Side-chain substitutions in a minibinder against a Roadblock/LAMTOR2 domain protein

The target is a Roadblock/LAMTOR2 domain-containing protein from a Deltaproteobacteria bacterium.

Target sequence: MTFREILERIVLQTPGALAGAVMAADGIPIDELEREEGSVDLTAVAVEFQRVLDQARKVAGALYGPSGGGLEELILITSVHQLYFRQIDDEFFVTIALKTTGSLGKARYLVRSLLQELRDAL

Starting binder sequence: QYRRLTQADIDALYKQQKVVLQFKKENPEKITPEGKKLFKRILYDFGKYVLENGTEGADELIEEHKKELQ

Structure prediction before any mutation:
Amino acid sequence: MTFREILERIVLQTPGALAGAVMAADGIPIDELEREEGSVDLTAVAVEFQRVLDQARKVAGALYGPSGGGLEELILITSVHQLYFRQIDDEFFVTIALKTTGSLGKARYLVRSLLQELRDAL
Amino acid sequence: QYRRLTQADIDALYKQQKVVLQFKKENPEKITPEGKKLFKRILYDFGKYVLENGTEGADELIEEHKKELQ
């Protein structure tokens, strides 16, 4: 499966999902899908979310060591959007943006169930 | 920090994905730890190029990556 096909499955099957992206750990885009054009500013999300992820990775490193059980998932819920992060491997991650009414649990389930497909697409 | 991707940029990212996927289908024996490093580098380098330059020159870079895969 391509990253596009995987993102389509996650975003289109998750109620209230707005967009998804596969990125390198430094934010370089590999693929991106918006359910509706202009629904989410994924560039702004990516920039600010990277700052949060960097701090979360530092916390995990401080608690558990610099390379061992690194950050695997992060969920950020705000009054505007829900954001789901999942590490694919040591170099790439997927992120899903949802409405506040969106099914975060479904998004997390689909991403986890497709994790091997994401790894194989790399 | 970076510009917003246009639909043309996103379409170019997808075109590169299809090239890498087609190569893997035609050359399953090249799906080794070394081959995977090359695939990841190609995807990363292309994503960086598009983010920095847009789609101008993107088709030429795809052709360069096709040759590098061989």
């Amino acid at each position: 499966m391509t990253f596009r096909e995987i993102l389509e499955r996650i975003v289109l099957q998750t109620p209230g999902a707005l967009a998804g992206a596969v990125m390198a750990a430094d934010g370089i885009p590999i693929d991106e899908l918006e359910r509706e054009e202009g629904s989410v500013d994924l560039t702004a999300v990516a920039v600010e979310f990277q700052r949060v992820l960097d701090q979360a990775r530092k916390v995990a490193g401080a608690l558990y060591g610099p390379s061992g059980g690194g950050l695997e998932e992060l969920i950020l819920i705000t009054s505007v959007h829900q954001l789901y992060f999942r590490q694919i491997d040591d170099e790439f991650f997927v992120t899903i943006a949802l409405k506040t009414t969106g099914s975060l649990g479904k998004a997390r389930y689909l991403v986890r169930s497709l994790l091997q497909e994401l790894r194989d697409a790399l | 920090q970076y510009r917003r991707l246009t639909q043309a940029d996103i379409d170019a990212l997808y075109k590169q994905q299809k090239v890498v996927l087609q190569f893997k289908k035609e050359n399953p024996e090249k799906i080794t730890p070394e081959g995977k490093k090359l695939f990841k580098r190609i995807l990363y380098d292309f994503g960086k190029y598009v983010l920095e330059n847009g789609t101008e020159g993107a088709d030429e870079l795809i052709e360069e990556h096709k040759k590098e895969l061989q």

All structures and binding outcomes described here are computed predictions, and none has been measured.

1. In the K36L variant, predicted recognition of the target is far poorer than in the starting binder, which remains the working design. K36, in the binder's second helix, has no persistent contact with the target, yet with leucine there the binder cannot be placed reliably. The contacts do not explain the loss.

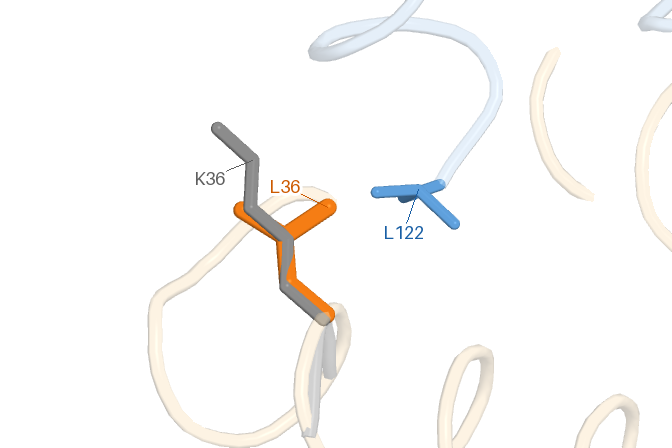
K36L overlaid on the earlier pose near target L122, with the old side chain in gray, the new one in orange and the target residue in blue. Here and below, any dashes link polar atoms that lie close in one sampled model; a bond that most other predictions lack is treated as absent in the text.

2. K24H likely makes a poorer binder than the working design, according to the prediction. From the first helix, lysine hydrogen-bonds to the backbone of the target's C-terminal D120, A121 and L122, whereas histidine only grazes L122. Binder K36 gains a hydrogen bond to the backbone of target R119, apparently without compensating. Lysine's reach and charged tip probably suit the carbonyls exposed where a helix ends, and it stays.

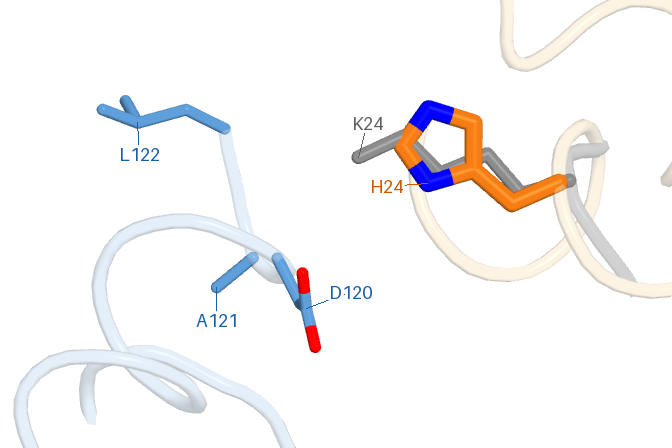
K24H beside target D120, A121 and L122.

3. Y14L is predicted to be a probable improvement and enters the working design. Tyrosine and leucine at this first-helix position both rest against target T2 and R4, while nearby binder L13 loses contact with target P29. A smaller aliphatic group may fit this surface more comfortably, but the contacts offer no clear reason for the gain.

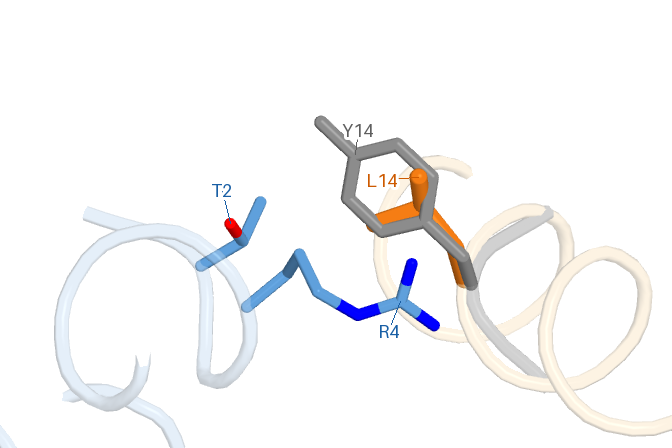
Y14L with target T2 and R4.

4. With L51A, modelled recognition is about equal to that of the working design. Alanine in the second helix still lies against target P29, as leucine does, which suggests that a methyl group is enough to meet the proline ring. The substitution brings no advantage, and the working design keeps leucine.

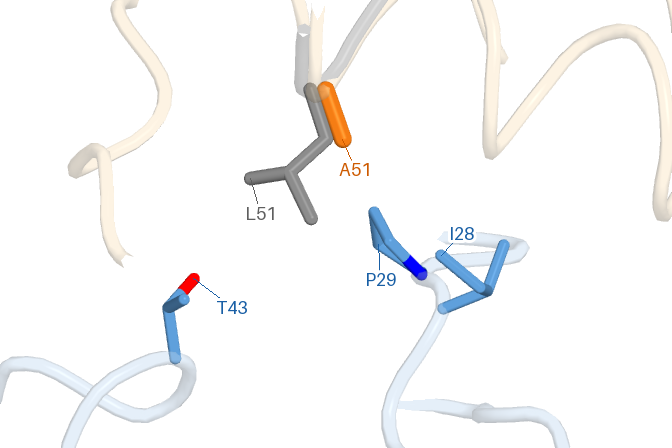
L51A with target I28, P29 and T43.

5. K18P is expected to give a far poorer binder than the working design and is set aside. The lysine only brushes target T2, but the proline variant has no dependable binding pose. Proline lacks the amide hydrogen that a helix needs, so the likely cause is distortion of the first helix, immediately beside the binder's interface residue Q17.

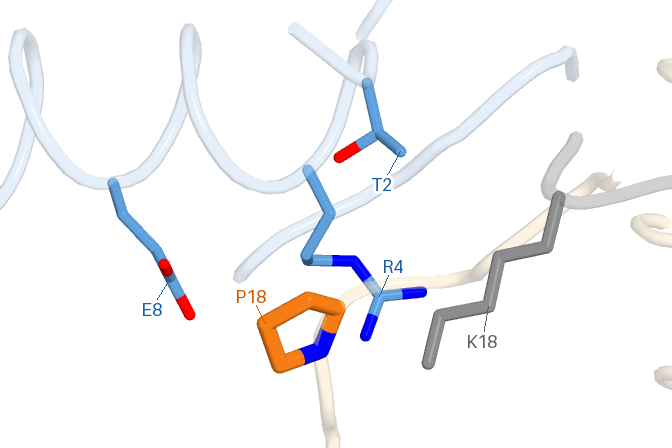
K18P overlaid on the earlier pose, with target T2, R4 and E8.

6. Together, I10V and L13R are computed to bind much worse, and neither is kept. In the first helix, I10 leans on target E32 and hydrogen-bonds through its backbone to target R4; valine merely skims target R4 and D31. Arginine at position 13 trades leucine's nonpolar contact with target I30 for a hydrogen bond to the backbone of target P29. Binder L14 also parts from target R4. The helix appears less well seated, though either substitution could be responsible.

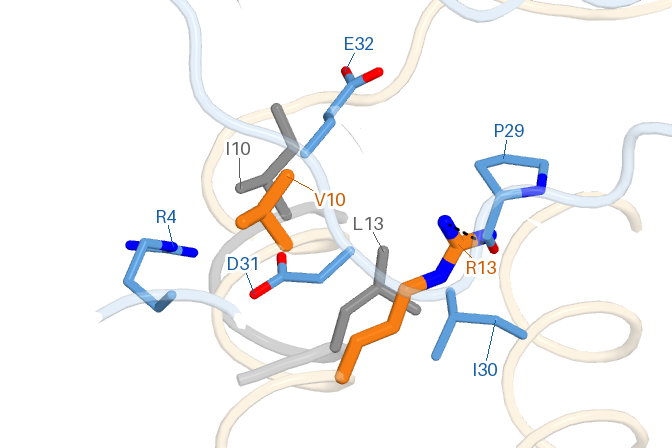
I10V and L13R with target R4, P29, I30, D31 and E32.

7. In the variant combining R4Y and K40L, predicted recognition is far poorer, with no reliable pose. In the working design, binder loop residue R4 forms salt bridges with target E34 and D41 and a hydrogen bond to the backbone of target V40. Binder K40, in the second helix, pairs with target D89 and E91 while lying against F92 and L122. Each substitution removes a positive charge facing an acidic patch, a plausible cost that cannot be divided between them. Both basic residues stay.

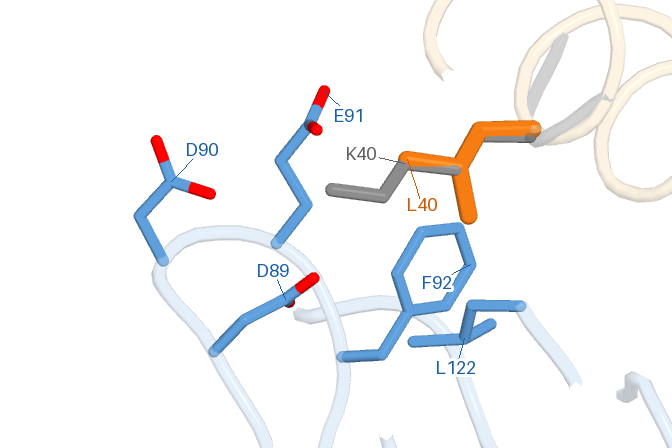
K40L overlaid on the earlier pose, with target D89, D90, E91, F92 and L122.

8. I10R likely yields a better binder in the model and is carried forward. Arginine preserves isoleucine's backbone hydrogen bond to target R4 and its contact with target E32, and adds salt bridges to target E32, E34 and E37. Elsewhere, binder L5 meets target E32, while binder Y2 and L13 lose their contacts with target D41 and I30, respectively. The gain probably comes from a side chain whose aliphatic stem can pack while its guanidinium group reaches a cluster of carboxylates.

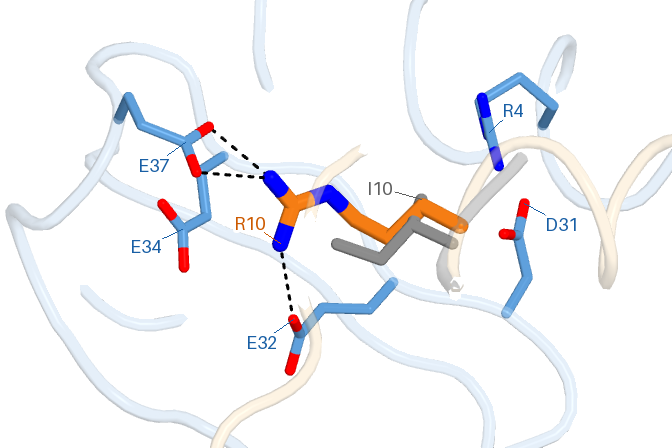
I10R with target R4, D31, E32, E34 and E37.

9. The pair L5H and L43H is predicted to be a roughly neutral change and is not adopted. In the binder's N-terminal loop, H5 stays against target P29 and replaces packing against target E32 with a hydrogen bond. In the second helix, H43 retains target F3 and I30 and also reaches L122. Binder R10, however, loses its packing and salt bridge with target E32, so gains and losses may cancel.

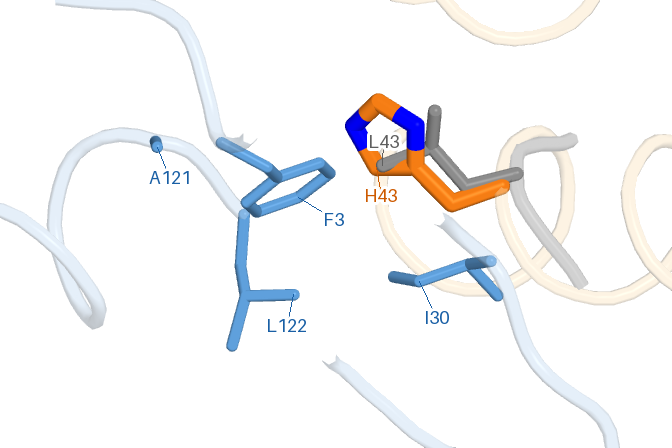
L43H with target F3, I30, A121 and L122.

10. With Q17N and L51A, modelled recognition improves, and both join the working design. Glutamine hydrogen-bonds to target D31 and the backbone of target F3, R4 and I30. The shorter asparagine keeps only the bond to F3 and nestles against target T2 and F3, while binder L13 regains target I30. A51 still meets target P29. Because L51A alone is neutral in design 4, Q17N is the likelier contributor, although the background differs. A closer fit may matter more here than the lost hydrogen bonds.

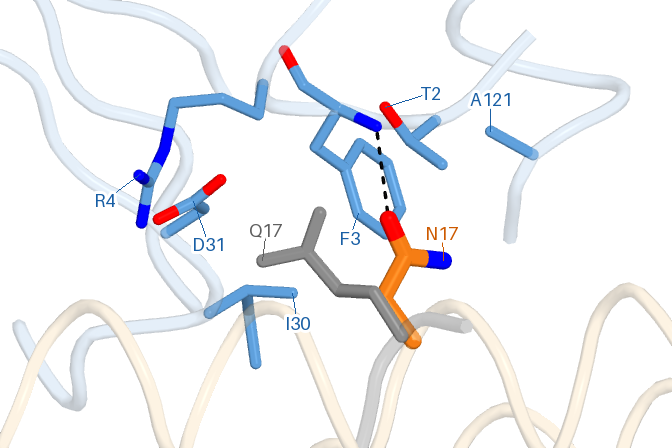
Q17N with target T2, F3, R4, I30, D31 and A121.

11. G47N is expected to make a far poorer binder than the working design, so glycine stays. G47, in the second helix, lies just within touch of target I28 and P29. With asparagine, no trustworthy pose emerges. The helix probably passes too close to this target loop to accommodate a polar side chain.

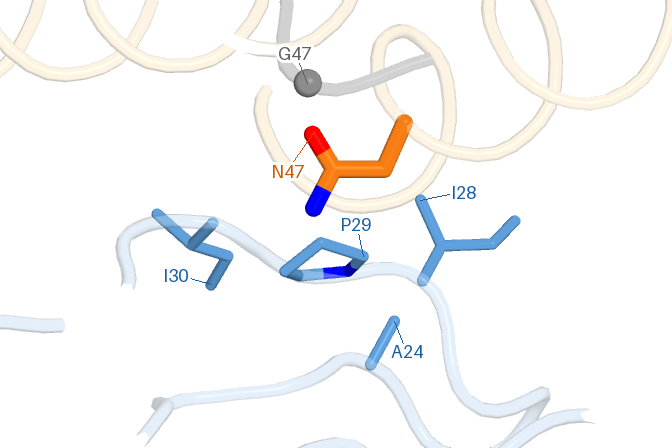
G47N with target A24, I28, P29 and I30.

12. G47F is computed to be a much worse binder and is dropped. Phenylalanine reaches target I30, which glycine does not, but binder R10 loses its packing and salt bridge with target E34, and binder R4 its hydrogen bond to the backbone of target V40. The ring seems to lever the binder out of position. Since polar and aromatic replacements both fare badly, lack of room is the simplest inference.

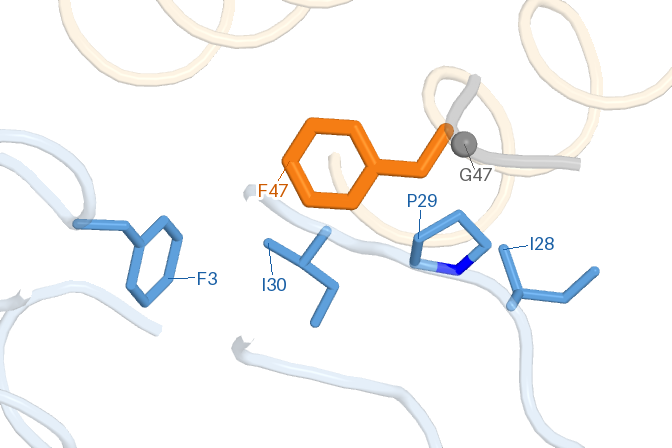
G47F with target F3, I28, P29 and I30.

13. In the R10Q variant, predicted recognition is far poorer, and arginine is retained. The variant cannot be positioned with confidence. Glutamine, shorter and neutral, cannot reproduce the salt bridges to target E32 and E34. Lost charge is probably only part of the reason, since the earlier designs with uncharged isoleucine here can adopt a defined pose.

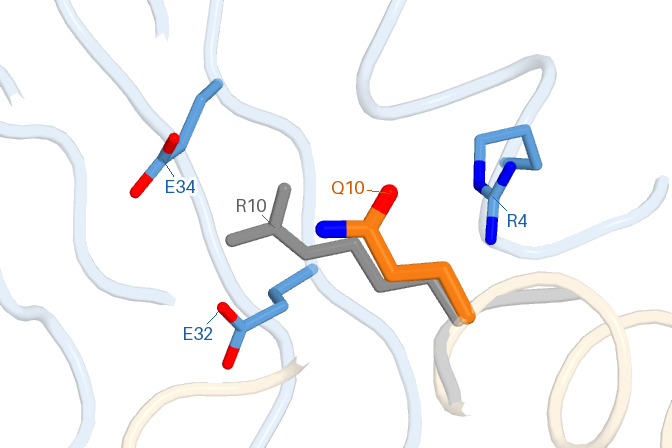
R10Q overlaid on the earlier pose, with target R4, E32 and E34.

14. R10H combined with K40W likely gives a far poorer binder in the model, and both are discarded. No dependable pose is found. A short, mostly neutral histidine replaces the arginine paired with target E32 and E34, and a bulky indole replaces the lysine paired with target D89 and E91. As in design 7, weakened charge pairing is a reasonable explanation, but the separate effects are unknown.

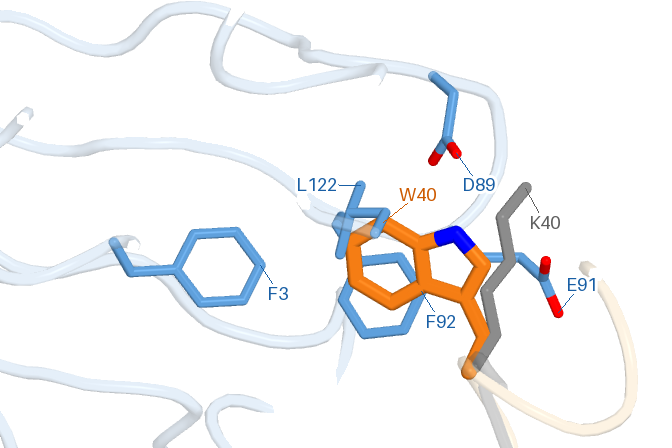
K40W overlaid on the earlier pose, with target F3, D89, E91, F92 and L122.

15. K24L with L43M is predicted to bind much worse, leaving the working design unchanged. The variant has no well-defined placement. Leucine cannot donate lysine's hydrogen bonds to the backbone of target D120 and L122, and methionine brings a more flexible chain to the patch of target F3, I30 and L122. Design 2 makes the loss of lysine a suspect, without clearing L43M.

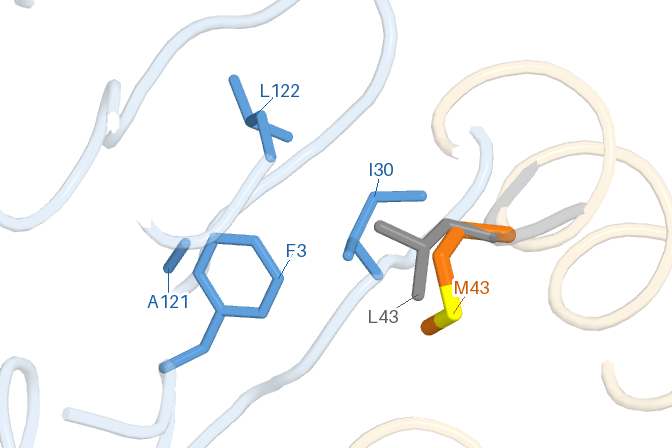
L43M overlaid on the earlier pose, with target F3, I30, A121 and L122.

16. For N17H together with L43E, modelled recognition is far poorer, no reliable pose results, and neither substitution is kept. Histidine puts a ring where asparagine fits against target T2 and F3. Glutamate puts a charge where leucine covers the nonpolar target residues F3, I30 and L122. Burying a carboxylate is generally costly, but either change could account for the outcome.

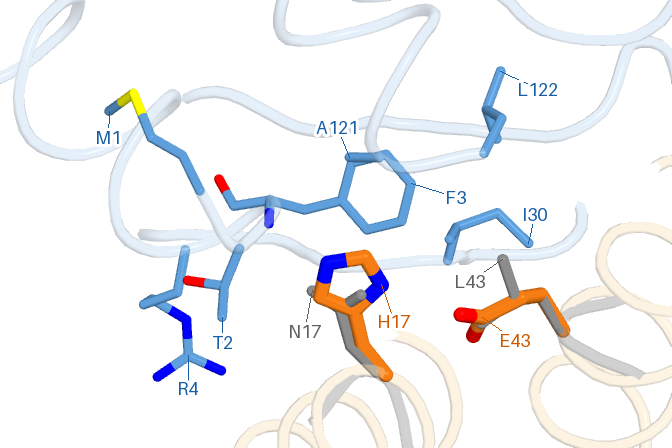
N17H and L43E overlaid on the earlier pose, with target residues including T2, F3, I30 and L122.

17. R10Y is expected to be a poorer binder than the working design and is not adopted. Tyrosine keeps the backbone hydrogen bond to target R4 and the packing against target E32, but offers only a hydrogen bond to target E34 in place of the salt bridges. Binder N17 also shifts its hydrogen bond from the backbone of target F3 to that of I30. Retained packing may explain why tyrosine costs less than glutamine.

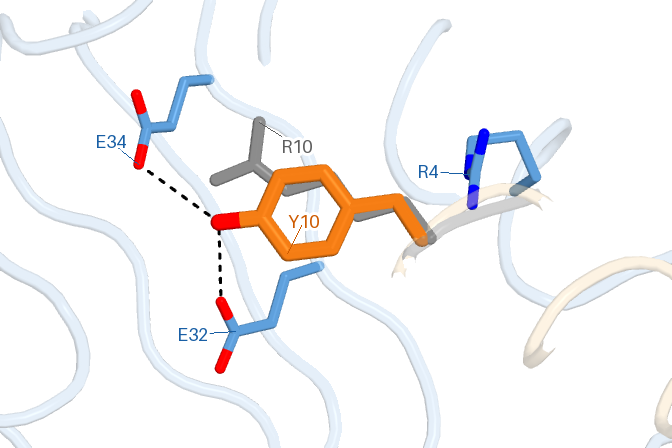
R10Y with target R4, E32 and E34.

18. The combination of L43W and A51F is probably a worse binder, as computed, and is set aside. W43 contacts the same target residues as leucine, F3, I30 and L122, while F51 adds target T43 to alanine's contact with P29. However, binder N17 loses its hydrogen bond to target F3, and binder K40 no longer rests on target L122. Bulk at one or both sites may displace these neighbors.

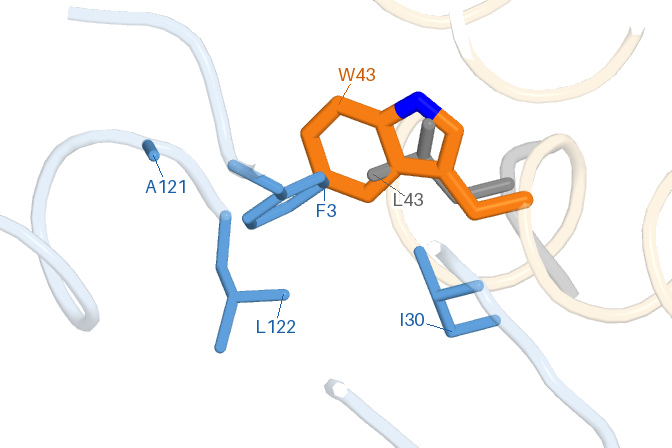
L43W with target F3, I30, A121 and L122.

The best design overall is design 10, which carries I10R, Y14L, Q17N and L51A. It is predicted to bind far better than the starting binder, and its interface is modelled with confidence.

Final sequence: QYRRLTQADRDALLKQNKVVLQFKKENPEKITPEGKKLFKRILYDFGKYVAENGTEGADELIEEHKKELQ

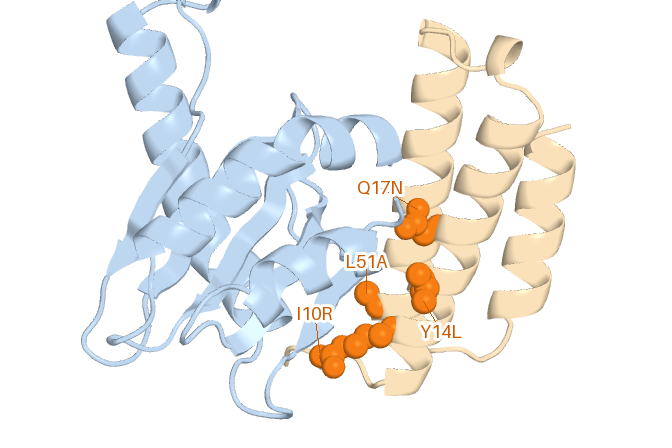
The final complex, with the target in pale blue, the binder in pale orange and the side chains that differ from the start as orange spheres.

The predictions favor long, positively charged side chains opposite this target's acidic patches. Binder R10, facing target E32 and E34, has the clearest support. Binder R4, near target E34 and D41, and binder K40, at target D89 and E91, fit the same pattern, although each is changed only alongside another residue. Binder position 24 prefers lysine, which reaches the backbone at the target's C terminus.

Between these anchors, the predictions favor side chains of modest size. Binder L14 and N17 fit the target's N-terminal residues, binder L13 and L43 cover the nonpolar surface around target I30, and alanine at binder position 51 suffices against target P29. Binder Y44, never varied, contacts target A24, D26 and I28. Histidines at binder positions 5 and 43 are tolerated together, without benefit.

The predictions argue against replacing the binder's G47 with a larger residue, putting proline at position 18 or leucine at position 36, removing the basic anchors, or enlarging positions 43 and 51 together. A new contact appears worthwhile chiefly when the anchors around it stay in place.